Student: One residue catches my eye on this target: a cysteine on a helix whose exposed side is rich in acidic residues. What kind of protein surface is this, and what faces it? The target is the HTH crp-type domain-containing protein from Commensalibacter communis, or perhaps one domain of it.
Target sequence: MTKIENNGQIVKKEVFKVIVCNTKKIIEDEFDILSEYSQEVLCILLTIKKNLRKDCNEEIQISFEELCHYSDEDFISVTLLSLSDVRKSAQQLEAKGYLIRDKDGFLMLAQRDV
Starting binder, a minibinder of 85 residues: MSEELIKAIKRFLRRLIVNPSPSDIKGIKEALKELLEVAKGSGEDVEGVLKYLIKAVKNSKNVNEELKKAIIEFIEKKLEEAEEQ

Structure prediction before any mutation:
């Protein structure tokens, strides 16, 4: 008999959740050693966070697949990331502490301690 | 536009977004210098690239406003130098 339910199992969703928060400080030297794909993903998530409506605590979920086609005027029109690139980027960003998993399995920007 | 130039432009813009401290723009200026060397080496229209960057930074919602003004001023100076050639 296999227990499947809730005992520490976090279903790792391929979805970012972006909320209004104070994020972990990014040190340029640590940023520069990230892969270019990880740099791109992190910048996209920070851009989304900065554009959230603070007065209503807006939350946006964006899947890894949706991120592959993200565009914003601050980036040169089109970011053509493969799903594999986004997965690798998410792994590196989590390993470096820039992303954390919440209890529902979403990847979120790590929050800054006071 | 060459793949190398696109990468250089993205690198420059990422630095503006990630750590837009007005007190230390040295890395941003170096990224712009590298971008311009790539543009020249590719035979790209350097003046056009600089005009594009001014527009991109001006319209950005994600760059600190004090840093934005400092960087636009620096790019405009580079544009004046390019127009004189």
């Amino acid at each position: 008999m296999t227990k499947i339910e809730n005992n520490g199992q976090i279903v790792k969703k391929e979805v970012f959740k972006v909320i209004v928060c104070n994020t972990k400080k990014i040190i340029e030297d640590e940023f520069d050693i990230l892969s270019e794909y990880s740099q791109e993903v992190l910048c996209i998530l920070l851009t989304i966070k900065k554009n959230l409506r603070k007065d209503c605590n807006e939350e946006i979920q964006i899947s890894f697949e949706e991120l592959c086609h993200y565009s914003d005027e601050d980036f040169i029109s089109v970011t053509l990331l493969s799903l594999s690139d986004v997965r690798k980027s998410a792994q590196q960003l989590e390993a470096k502490g820039y992303l954390i998993r919440d209890k529902d399995g979403f990847l979120m920007l790590a929050q800054r301690d006071v | 536009m060459s793949e190398e130039l696109i990468k250089a432009i993205k690198r420059f813009l990422r630095r503006l977004i990630v750590n837009p401290s007005p007190s230390d723009i040295k890395g941003i200026k170096e990224a712009l210098k590298e971008l311009l060397e790539v543009a020249k080496g590719s035979g790209e229209d350097v003046e056009g690239v600089l005009k594009y960057l001014i527009k991109a930074v001006k319209n950005s919602k994600n760059v600190n406003e004090e840093l934005k003004k400092a960087i636009i001023e620096f790019i405009e100076k580079k544009l004046e130098e390019a127009e004189e050639q």

Tutor: The cysteine is Cys43 of the target. Around it lie the target's Glu28, Asp32, Glu36 and Glu40, which are acidic, and Phe31, which is greasy. Nearby, a loop carries Asp74, Phe75, Ile76 and Ser77. The binder lays its first helix across this surface: its Arg11, Arg14 and Arg15 face the acids, while its Ile9, Leu13, Ile17 and Val18 pack against greasy side chains. Structures and outcomes here are all computed by a prediction model, and no experiment has confirmed any of them. Each step tries one mutation on the incumbent, the best design so far.

Student: Start with p.Arg15Glu on the first helix. Is it expected to be affinity-enhancing or affinity-reducing?

Tutor: Arg15 of the binder forms salt bridges with the target's Glu28 and Asp32. The mutation is expected to be reducing, so the incumbent stays. No reliable placement of Glu15 emerges. The likely reason is charge: a negative side chain replaces a positive one in front of two acids.

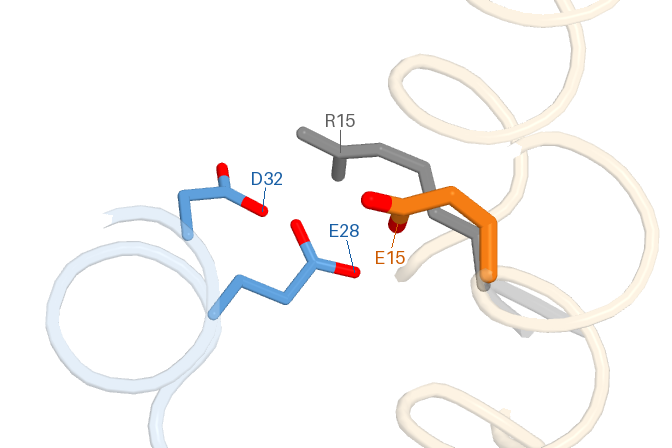
p.Arg15Glu laid onto the earlier design's pose, with the old side chain in gray, the new one in orange and the target's Glu28 and Asp32 in blue. The close-ups each come from a single predicted structure, whose polar contacts are dashed; some don't hold up in repeat predictions, and the text doesn't count them.

Student: Next, p.Ser60Asp, in a binder loop. Is complex formation with the target favoured or disfavoured by it?

Tutor: Ser60 makes only slight contact with the target's Asp74. The prediction is neither: formation looks about the same, and the mutation is not carried forward. Asp60 holds no steady contact. Elsewhere, Arg11 loses its salt bridge with Glu36 and Ile17 gains packing on Leu46. An acid has no obvious attraction to Asp74, which may be why nothing is gained.

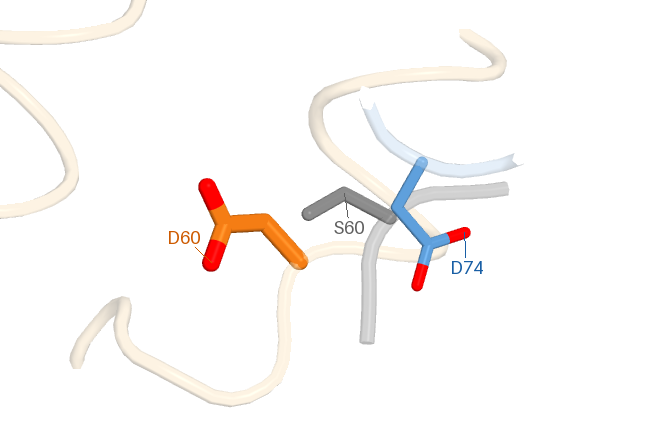
p.Ser60Asp beside the target's Asp74.

Student: Back to the helix, facing that cysteine: p.Arg14Tyr. Does it leave binding intact?

Tutor: Arg14 packs on the target's Phe31, Gln39 and Cys43 and forms a salt bridge with Glu40. No, the mutation is predicted to impair binding, and the incumbent stands. Tyr14 has no dependable modelled position. Tyrosine brings no positive charge for Glu40, which may contribute.

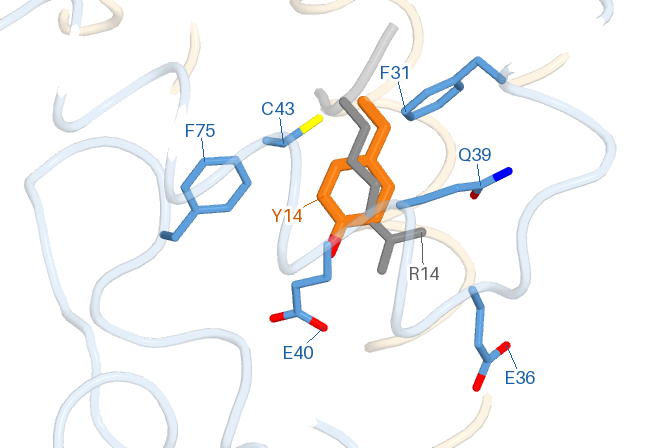
p.Arg14Tyr near the target's Phe31, Glu36, Gln39, Glu40, Cys43 and Phe75.

Student: Now p.Ala56Lys, on the binder's third helix. Would it disrupt binding to the target?

Tutor: Ala56 just grazes the target's Asp74. No, binding is predicted to be undisturbed, but there is no improvement to carry forward. Lys56 hydrogen-bonds to the backbone of Glu73 and packs on Asp74. The positive charge suits an acidic neighbour, yet these extra contacts bring no predicted advantage, and the contacts don't say why.

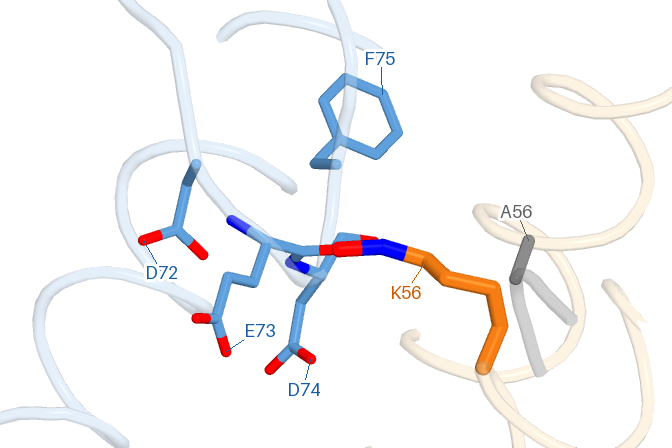
p.Ala56Lys near the target's Asp72, Glu73, Asp74 and Phe75.

Student: At position 14 again, p.Arg14Ser. Any binding penalty?

Tutor: The incumbent still has Arg14, packed around Cys43 and paired with Glu40. Yes, a penalty is predicted, so the arginine stays. Ser14 cannot be placed with confidence. Serine is small and uncharged, so it probably cannot replace both the packing and the salt bridge.

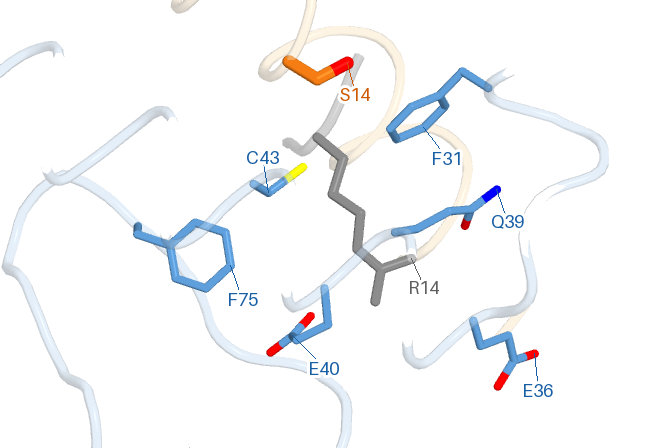
p.Arg14Ser near the target's Phe31, Glu36, Gln39, Glu40, Cys43 and Phe75.

Student: And p.Arg14Ala? After that mutation, how well does this binder bind?

Tutor: The same packing on Phe31, Gln39 and Cys43 is at stake, along with the salt bridge to Glu40. Probably less well than before, by prediction, and the incumbent is unchanged. Ala14 gives no trustworthy pose either. A plausible reason is that its short side chain leaves little to fill arginine's place.

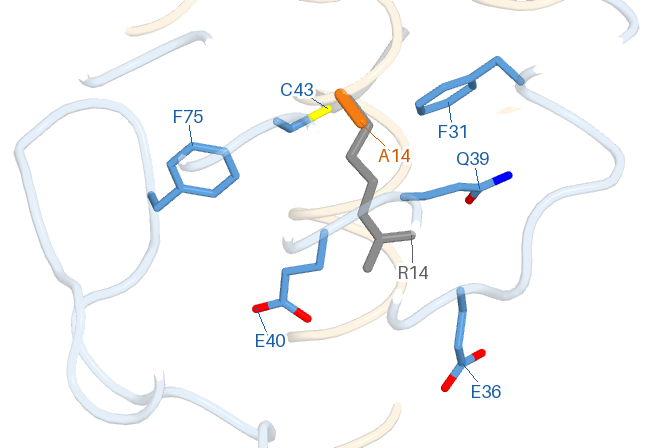
p.Arg14Ala near the target's Phe31, Glu36, Gln39, Glu40, Cys43 and Phe75.

Student: Then a loop residue, p.Asn64Thr. Is it expected to be affinity-enhancing or affinity-reducing?

Tutor: Asn64 has no steady contact with the target. Even so, the mutation is expected to be reducing, and it is dropped. The model finds no convincing pose for Thr64. With no contact to lose at this position, the interface doesn't explain the result.

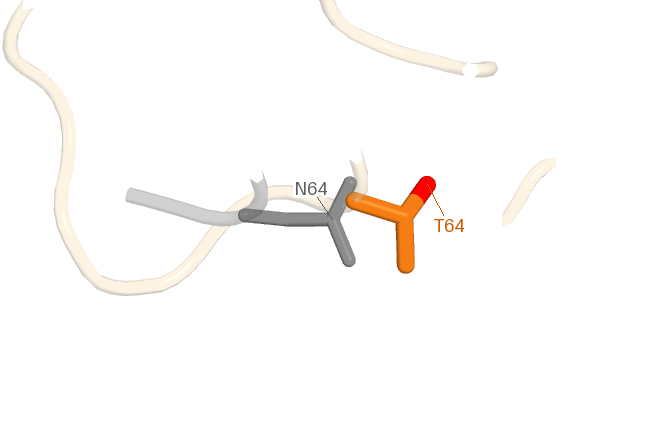
p.Asn64Thr, with no target residue close enough to be drawn.

Student: What about keeping the charge at position 14, with p.Arg14Lys? Is complex formation favoured or disfavoured?

Tutor: Arg14 packs on Phe31, Gln39 and Cys43 and pairs with Glu40, as before. Formation is predicted to be disfavoured, so Arg14 remains. Lys14 settles into no confident position. Lysine keeps the positive charge, so charge alone does not seem to be enough here.

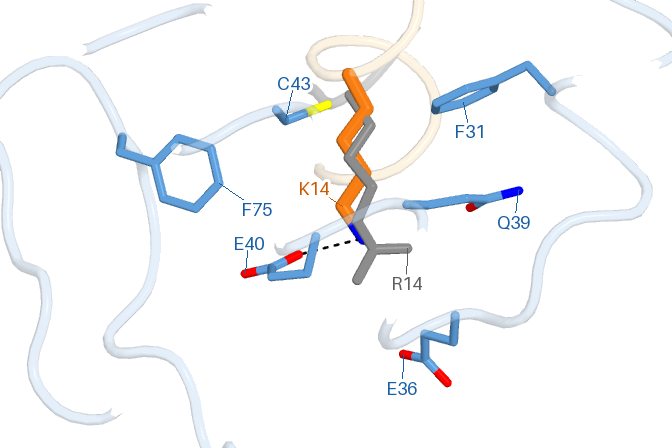
p.Arg14Lys near the target's Phe31, Glu36, Gln39, Glu40, Cys43 and Phe75.

Student: At the end of that helix, p.Val18Met. Does it leave binding intact?

Tutor: Val18 packs on the target's Ile26 and Phe31. Yes, binding is predicted to be essentially untouched, and the incumbent keeps its valine. Met18 holds both contacts and adds packing on Glu28, while Arg11 loses its salt bridge with Glu36. One greasy side chain replaces another, which fits the small effect.

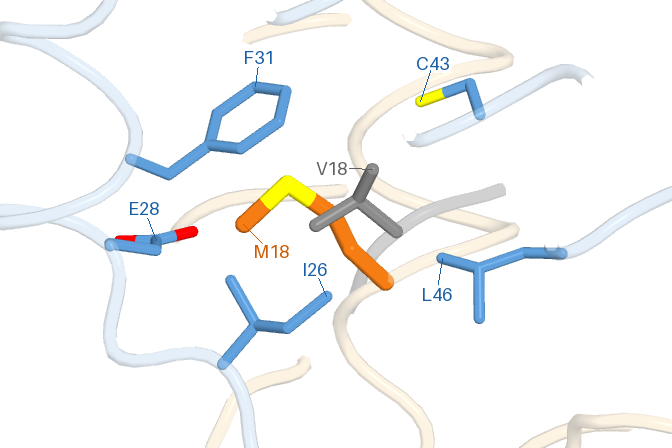
p.Val18Met near the target's Ile26, Glu28, Phe31, Cys43 and Leu46.

Student: Position 14 once more: p.Arg14Gln. Would it disrupt binding?

Tutor: Arg14 has the same packing and the same salt bridge to Glu40. No, binding is predicted to look undisturbed, though no better, so the mutation is not adopted. Gln14 packs on Cys43 alone. Arg11 switches its salt bridge from Glu36 to Asp32, and Ile17 gains packing on Leu46. So losing the charge at 14 need not be costly, and the contacts don't fully explain why glutamine is tolerated when lysine is not.

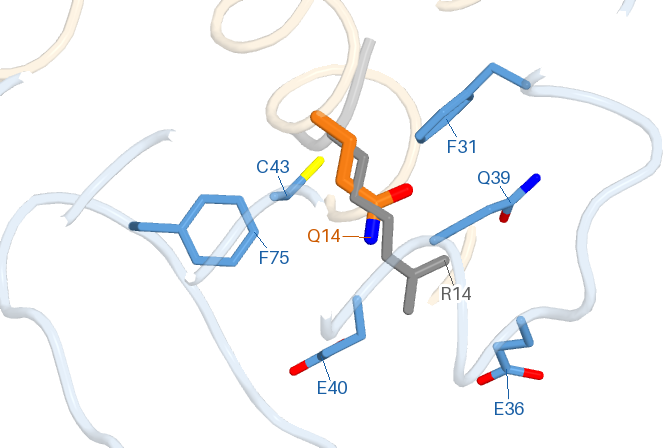
p.Arg14Gln near the target's Phe31, Glu36, Gln39, Glu40, Cys43 and Phe75.

Student: In the loop beside Ser60, p.Lys61Ser. Any binding penalty?

Tutor: Lys61 makes only marginal contact with the target's Asn51 and Asp74. None is predicted, and no bonus either; the incumbent stays. Ser61 hydrogen-bonds to Asp74, and Ile17 gains packing on Leu46. A small polar side chain can still meet the acid, which may be why little changes.

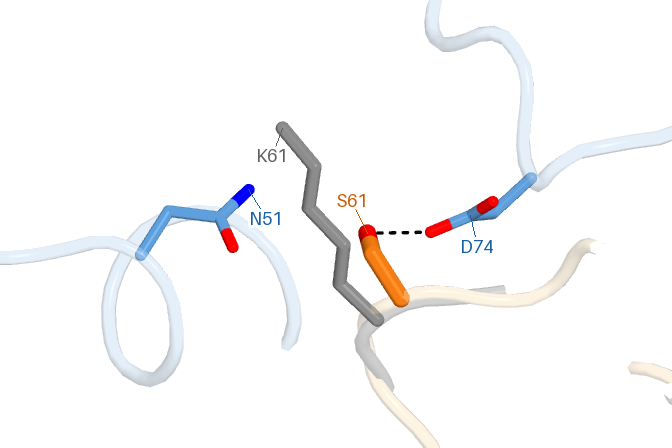
p.Lys61Ser near the target's Asn51 and Asp74.

Student: Now p.Leu13Glu, which puts a charge where a greasy residue packs. After it, how well does this binder bind?

Tutor: Leu13 packs on the target's Phe75 and Ile76. Probably better than before, by prediction, and the mutation is carried forward. Glu13 keeps that packing and adds hydrogen bonds to the backbone of Ile76 and Ser77. Lys10 gains a hydrogen bond to Ser77 and Asn19 one to Glu28, while Ile9 loses its packing on Ile76. The likely gain is polar: glutamate can hydrogen-bond where leucine cannot.

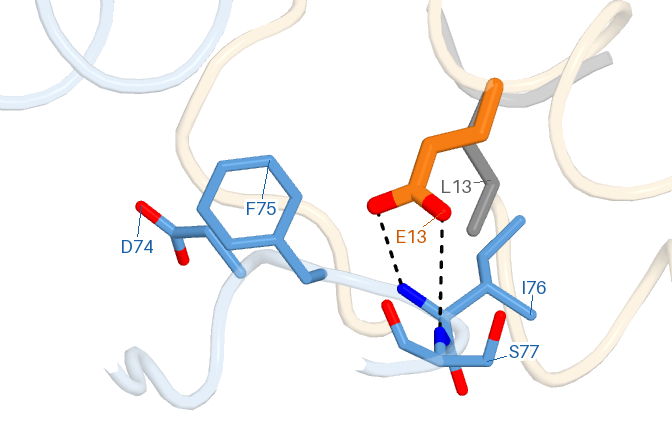
p.Leu13Glu near the target's Asp74, Phe75, Ile76 and Ser77.

Student: With Glu13 in the incumbent, consider p.Arg11Asn. Is it expected to be affinity-enhancing or affinity-reducing?

Tutor: Arg11 forms a salt bridge with the target's Glu36. The mutation is expected to be strongly reducing, so it is rejected. Asn11 has no secure modelled pose. Losing a positive charge near acids may contribute, but that salt bridge also vanished in steps with little predicted effect, so it cannot be the whole story.

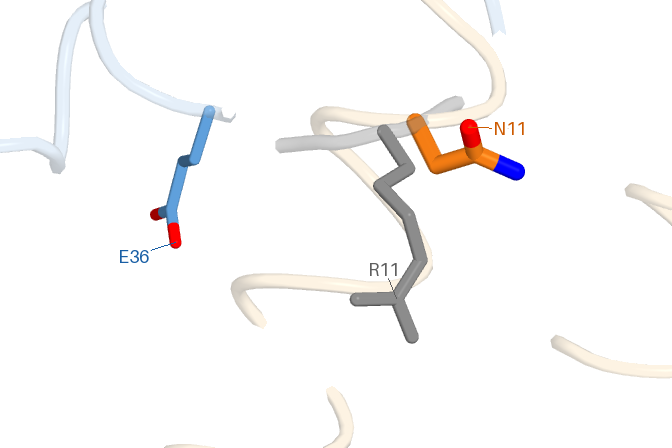
p.Arg11Asn near the target's Glu36.

Student: Return to the loop with p.Ser60Arg. Is complex formation favoured or disfavoured?

Tutor: Ser60 has only a light touch on Asp74. Formation is predicted to be strongly favoured, and Arg60 joins Glu13 in the incumbent. Arg60 packs on Asp74. Ile9 regains its packing on Ile76 and Asn62 hydrogen-bonds to Asn51, although Lys10 loses hydrogen bonds to Ser77 and Thr79, and Arg15 its salt bridge with Glu28. A long, positive side chain beside an acid is a reasonable explanation.

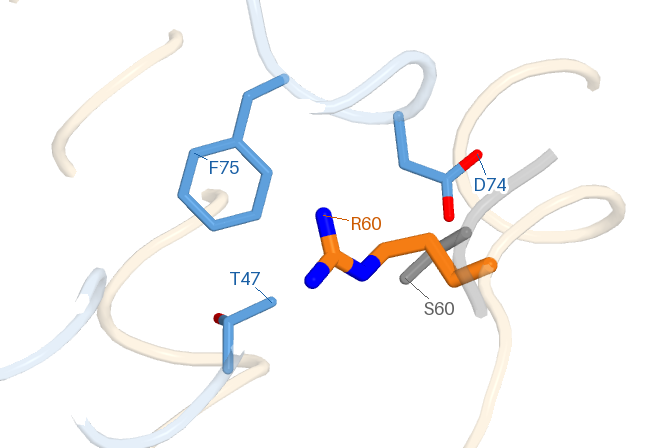
p.Ser60Arg near the target's Thr47, Asp74 and Phe75.

Student: Then a swap of like for like, p.Lys10Arg. Does it leave binding intact?

Tutor: Lys10 forms a salt bridge with the target's Glu40. No, the mutation is predicted to impair binding badly, and Lys10 stays. Yet Arg10 keeps the salt bridge, and Asn19 even gains packing on Glu28. The contacts offer no explanation for so large a drop.

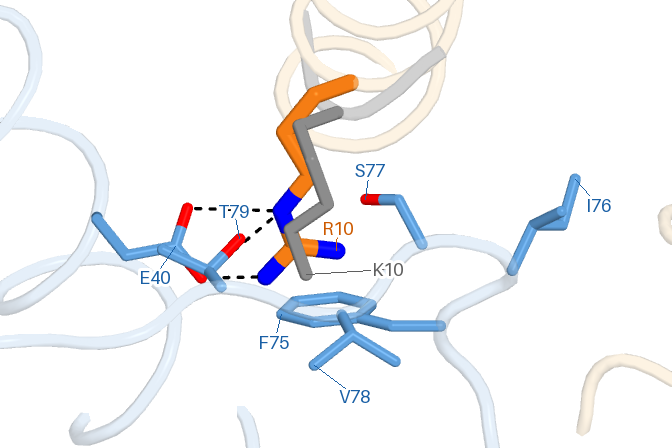
p.Lys10Arg near the target's Glu40, Phe75, Ile76, Ser77, Val78 and Thr79.

Student: Another conservative one: p.Asp24Glu, in a loop. Would it disrupt binding?

Tutor: Asp24 has no steady contact with the target. Yes, binding is predicted to be heavily disrupted, so the aspartate is kept. Glu24 receives no confident placement. The charge is unchanged and there was no contact to lose, so the cause remains open.

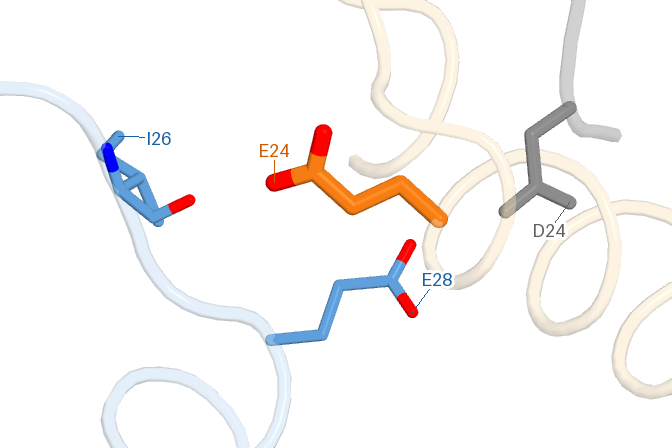
p.Asp24Glu laid onto the earlier design's pose, near the target's Ile26 and Glu28.

Student: Just past the first helix, p.Pro20Glu. Any binding penalty?

Tutor: Pro20 only skims the target's Glu28. None is predicted; it's a bonus, and Glu20 joins Glu13 and Arg60 in the incumbent. Glu20 packs on the target's Lys50, and Lys61 gains a salt bridge with Asp74. Opposite charges at 20 and Lys50 may help, though the change at Lys61 could matter too.

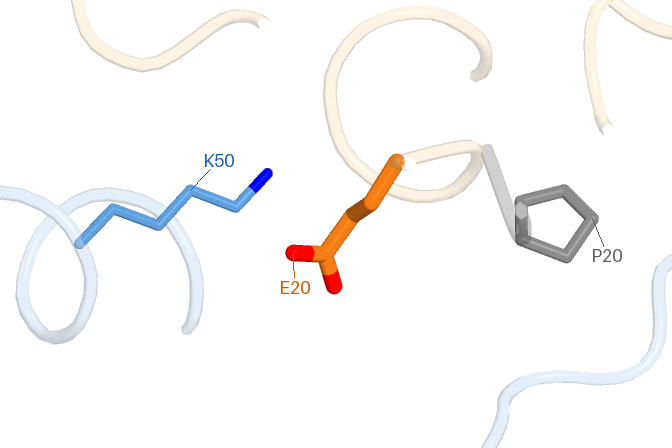
p.Pro20Glu, with the old binder laid onto the new pose, near the target's Lys50.

Student: Next to it, p.Asn19Tyr. After this mutation, how well does the binder bind?

Tutor: Asn19 hydrogen-bonds to the target's Glu28. Probably much less well than before, by prediction, so Asn19 stays. Tyr19 packs on Glu28 instead. Arg15 shifts its packing from Glu28 to Phe31, while Lys10 loses packing on Glu40 and Phe12 on Ile76. Perhaps the bulky aromatic ring is a poor substitute for a small polar side chain here.

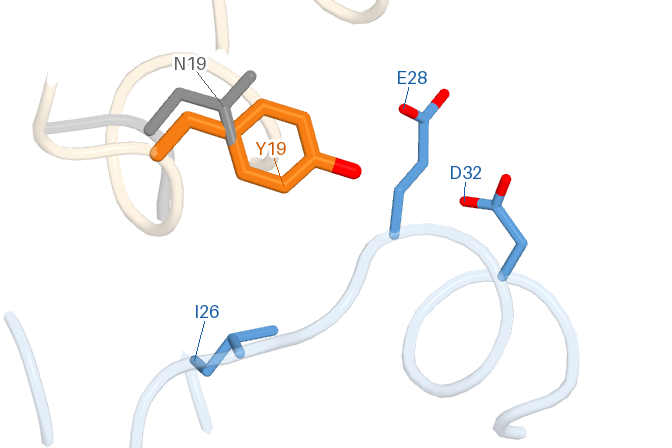
p.Asn19Tyr near the target's Ile26, Glu28 and Asp32.

Student: And p.Glu13Met, which makes position 13 greasy again. Is it expected to be affinity-enhancing or affinity-reducing?

Tutor: Glu13 packs on Phe75 and Ile76 and hydrogen-bonds to the backbone of Ile76 and Ser77. The mutation is expected to be strongly reducing, so Glu13 is retained. Met13 merely brushes Asp74. Lys10 loses its packing on Glu40 and its hydrogen bond to the backbone of Ser77, and Arg11 loses its salt bridge with Glu36, while Arg60 gains one with Asp72. Methionine cannot replace glutamate's charged, hydrogen-bonding group, which probably matters.

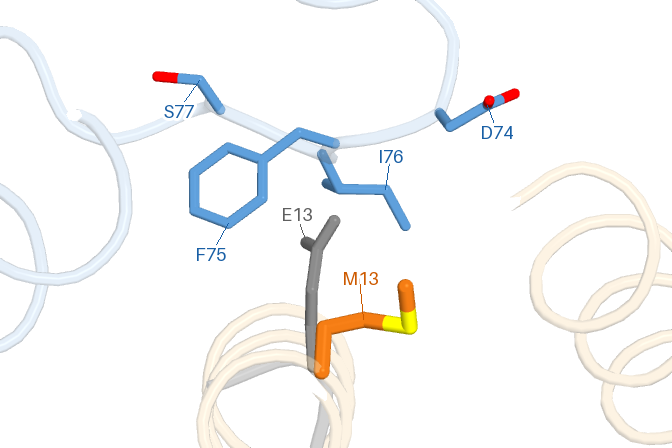
p.Glu13Met near the target's Asp74, Phe75, Ile76 and Ser77.

Student: Which design comes out best overall, then?

Tutor: The one carrying p.Leu13Glu, p.Ser60Arg and p.Pro20Glu. It is predicted to be far better than the start, with a confidently modelled interface.
Final binder: MSEELIKAIKRFERRLIVNESPSDIKGIKEALKELLEVAKGSGEDVEGVLKYLIKAVKNRKNVNEELKKAIIEFIEKKLEEAEEQ

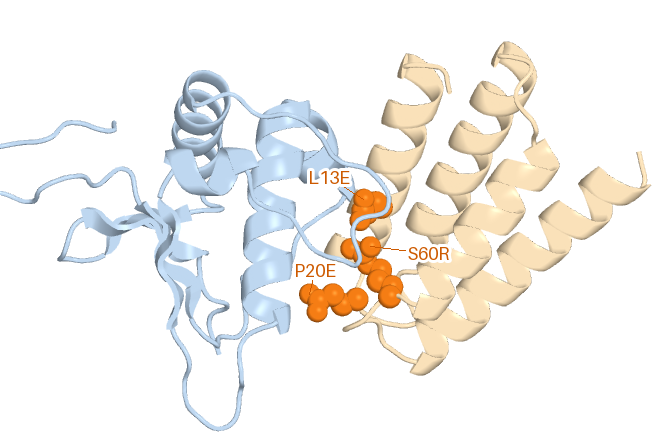
The whole final complex, with the target in pale blue, the binder in pale orange and the side chains that differ from the start as orange spheres.

Student: So what does this target want from a binder?

Tutor: The predictions favor a first helix that is both basic and greasy. Arg11, Arg14 and Arg15 meet the target's Glu36, Glu40 and Asp32, and Lys10 also pairs with Glu40. An acid at 15 is best avoided. Position 14 favors arginine, tolerates glutamine, and does poorly with lysine, tyrosine, serine or alanine. Position 10 favors lysine even over arginine, for reasons the contacts don't reveal.

Between the charges, Ile9 and Phe12 pack on the target's Ile76, Ile17 on Cys43 and Leu46, and Val18 on Ile26 and Phe31. Only Val18 was varied among these, and methionine served about equally well there.

Position 13 favors glutamate, which reaches the backbone of Ile76 and Ser77, over leucine or methionine. Position 19 favors a small polar asparagine near Glu28 over a bulky tyrosine. An acid at 20 suits Lys50, and a long basic side chain at 60 suits Asp74, where aspartate brought nothing.

Finally, leave Asp24 and Asn64 alone unless there is good reason to change them: neither steadily touches the target, yet the one substitution tried at each is predicted to hurt. Extra contacts are no guarantee either, as Lys56 showed.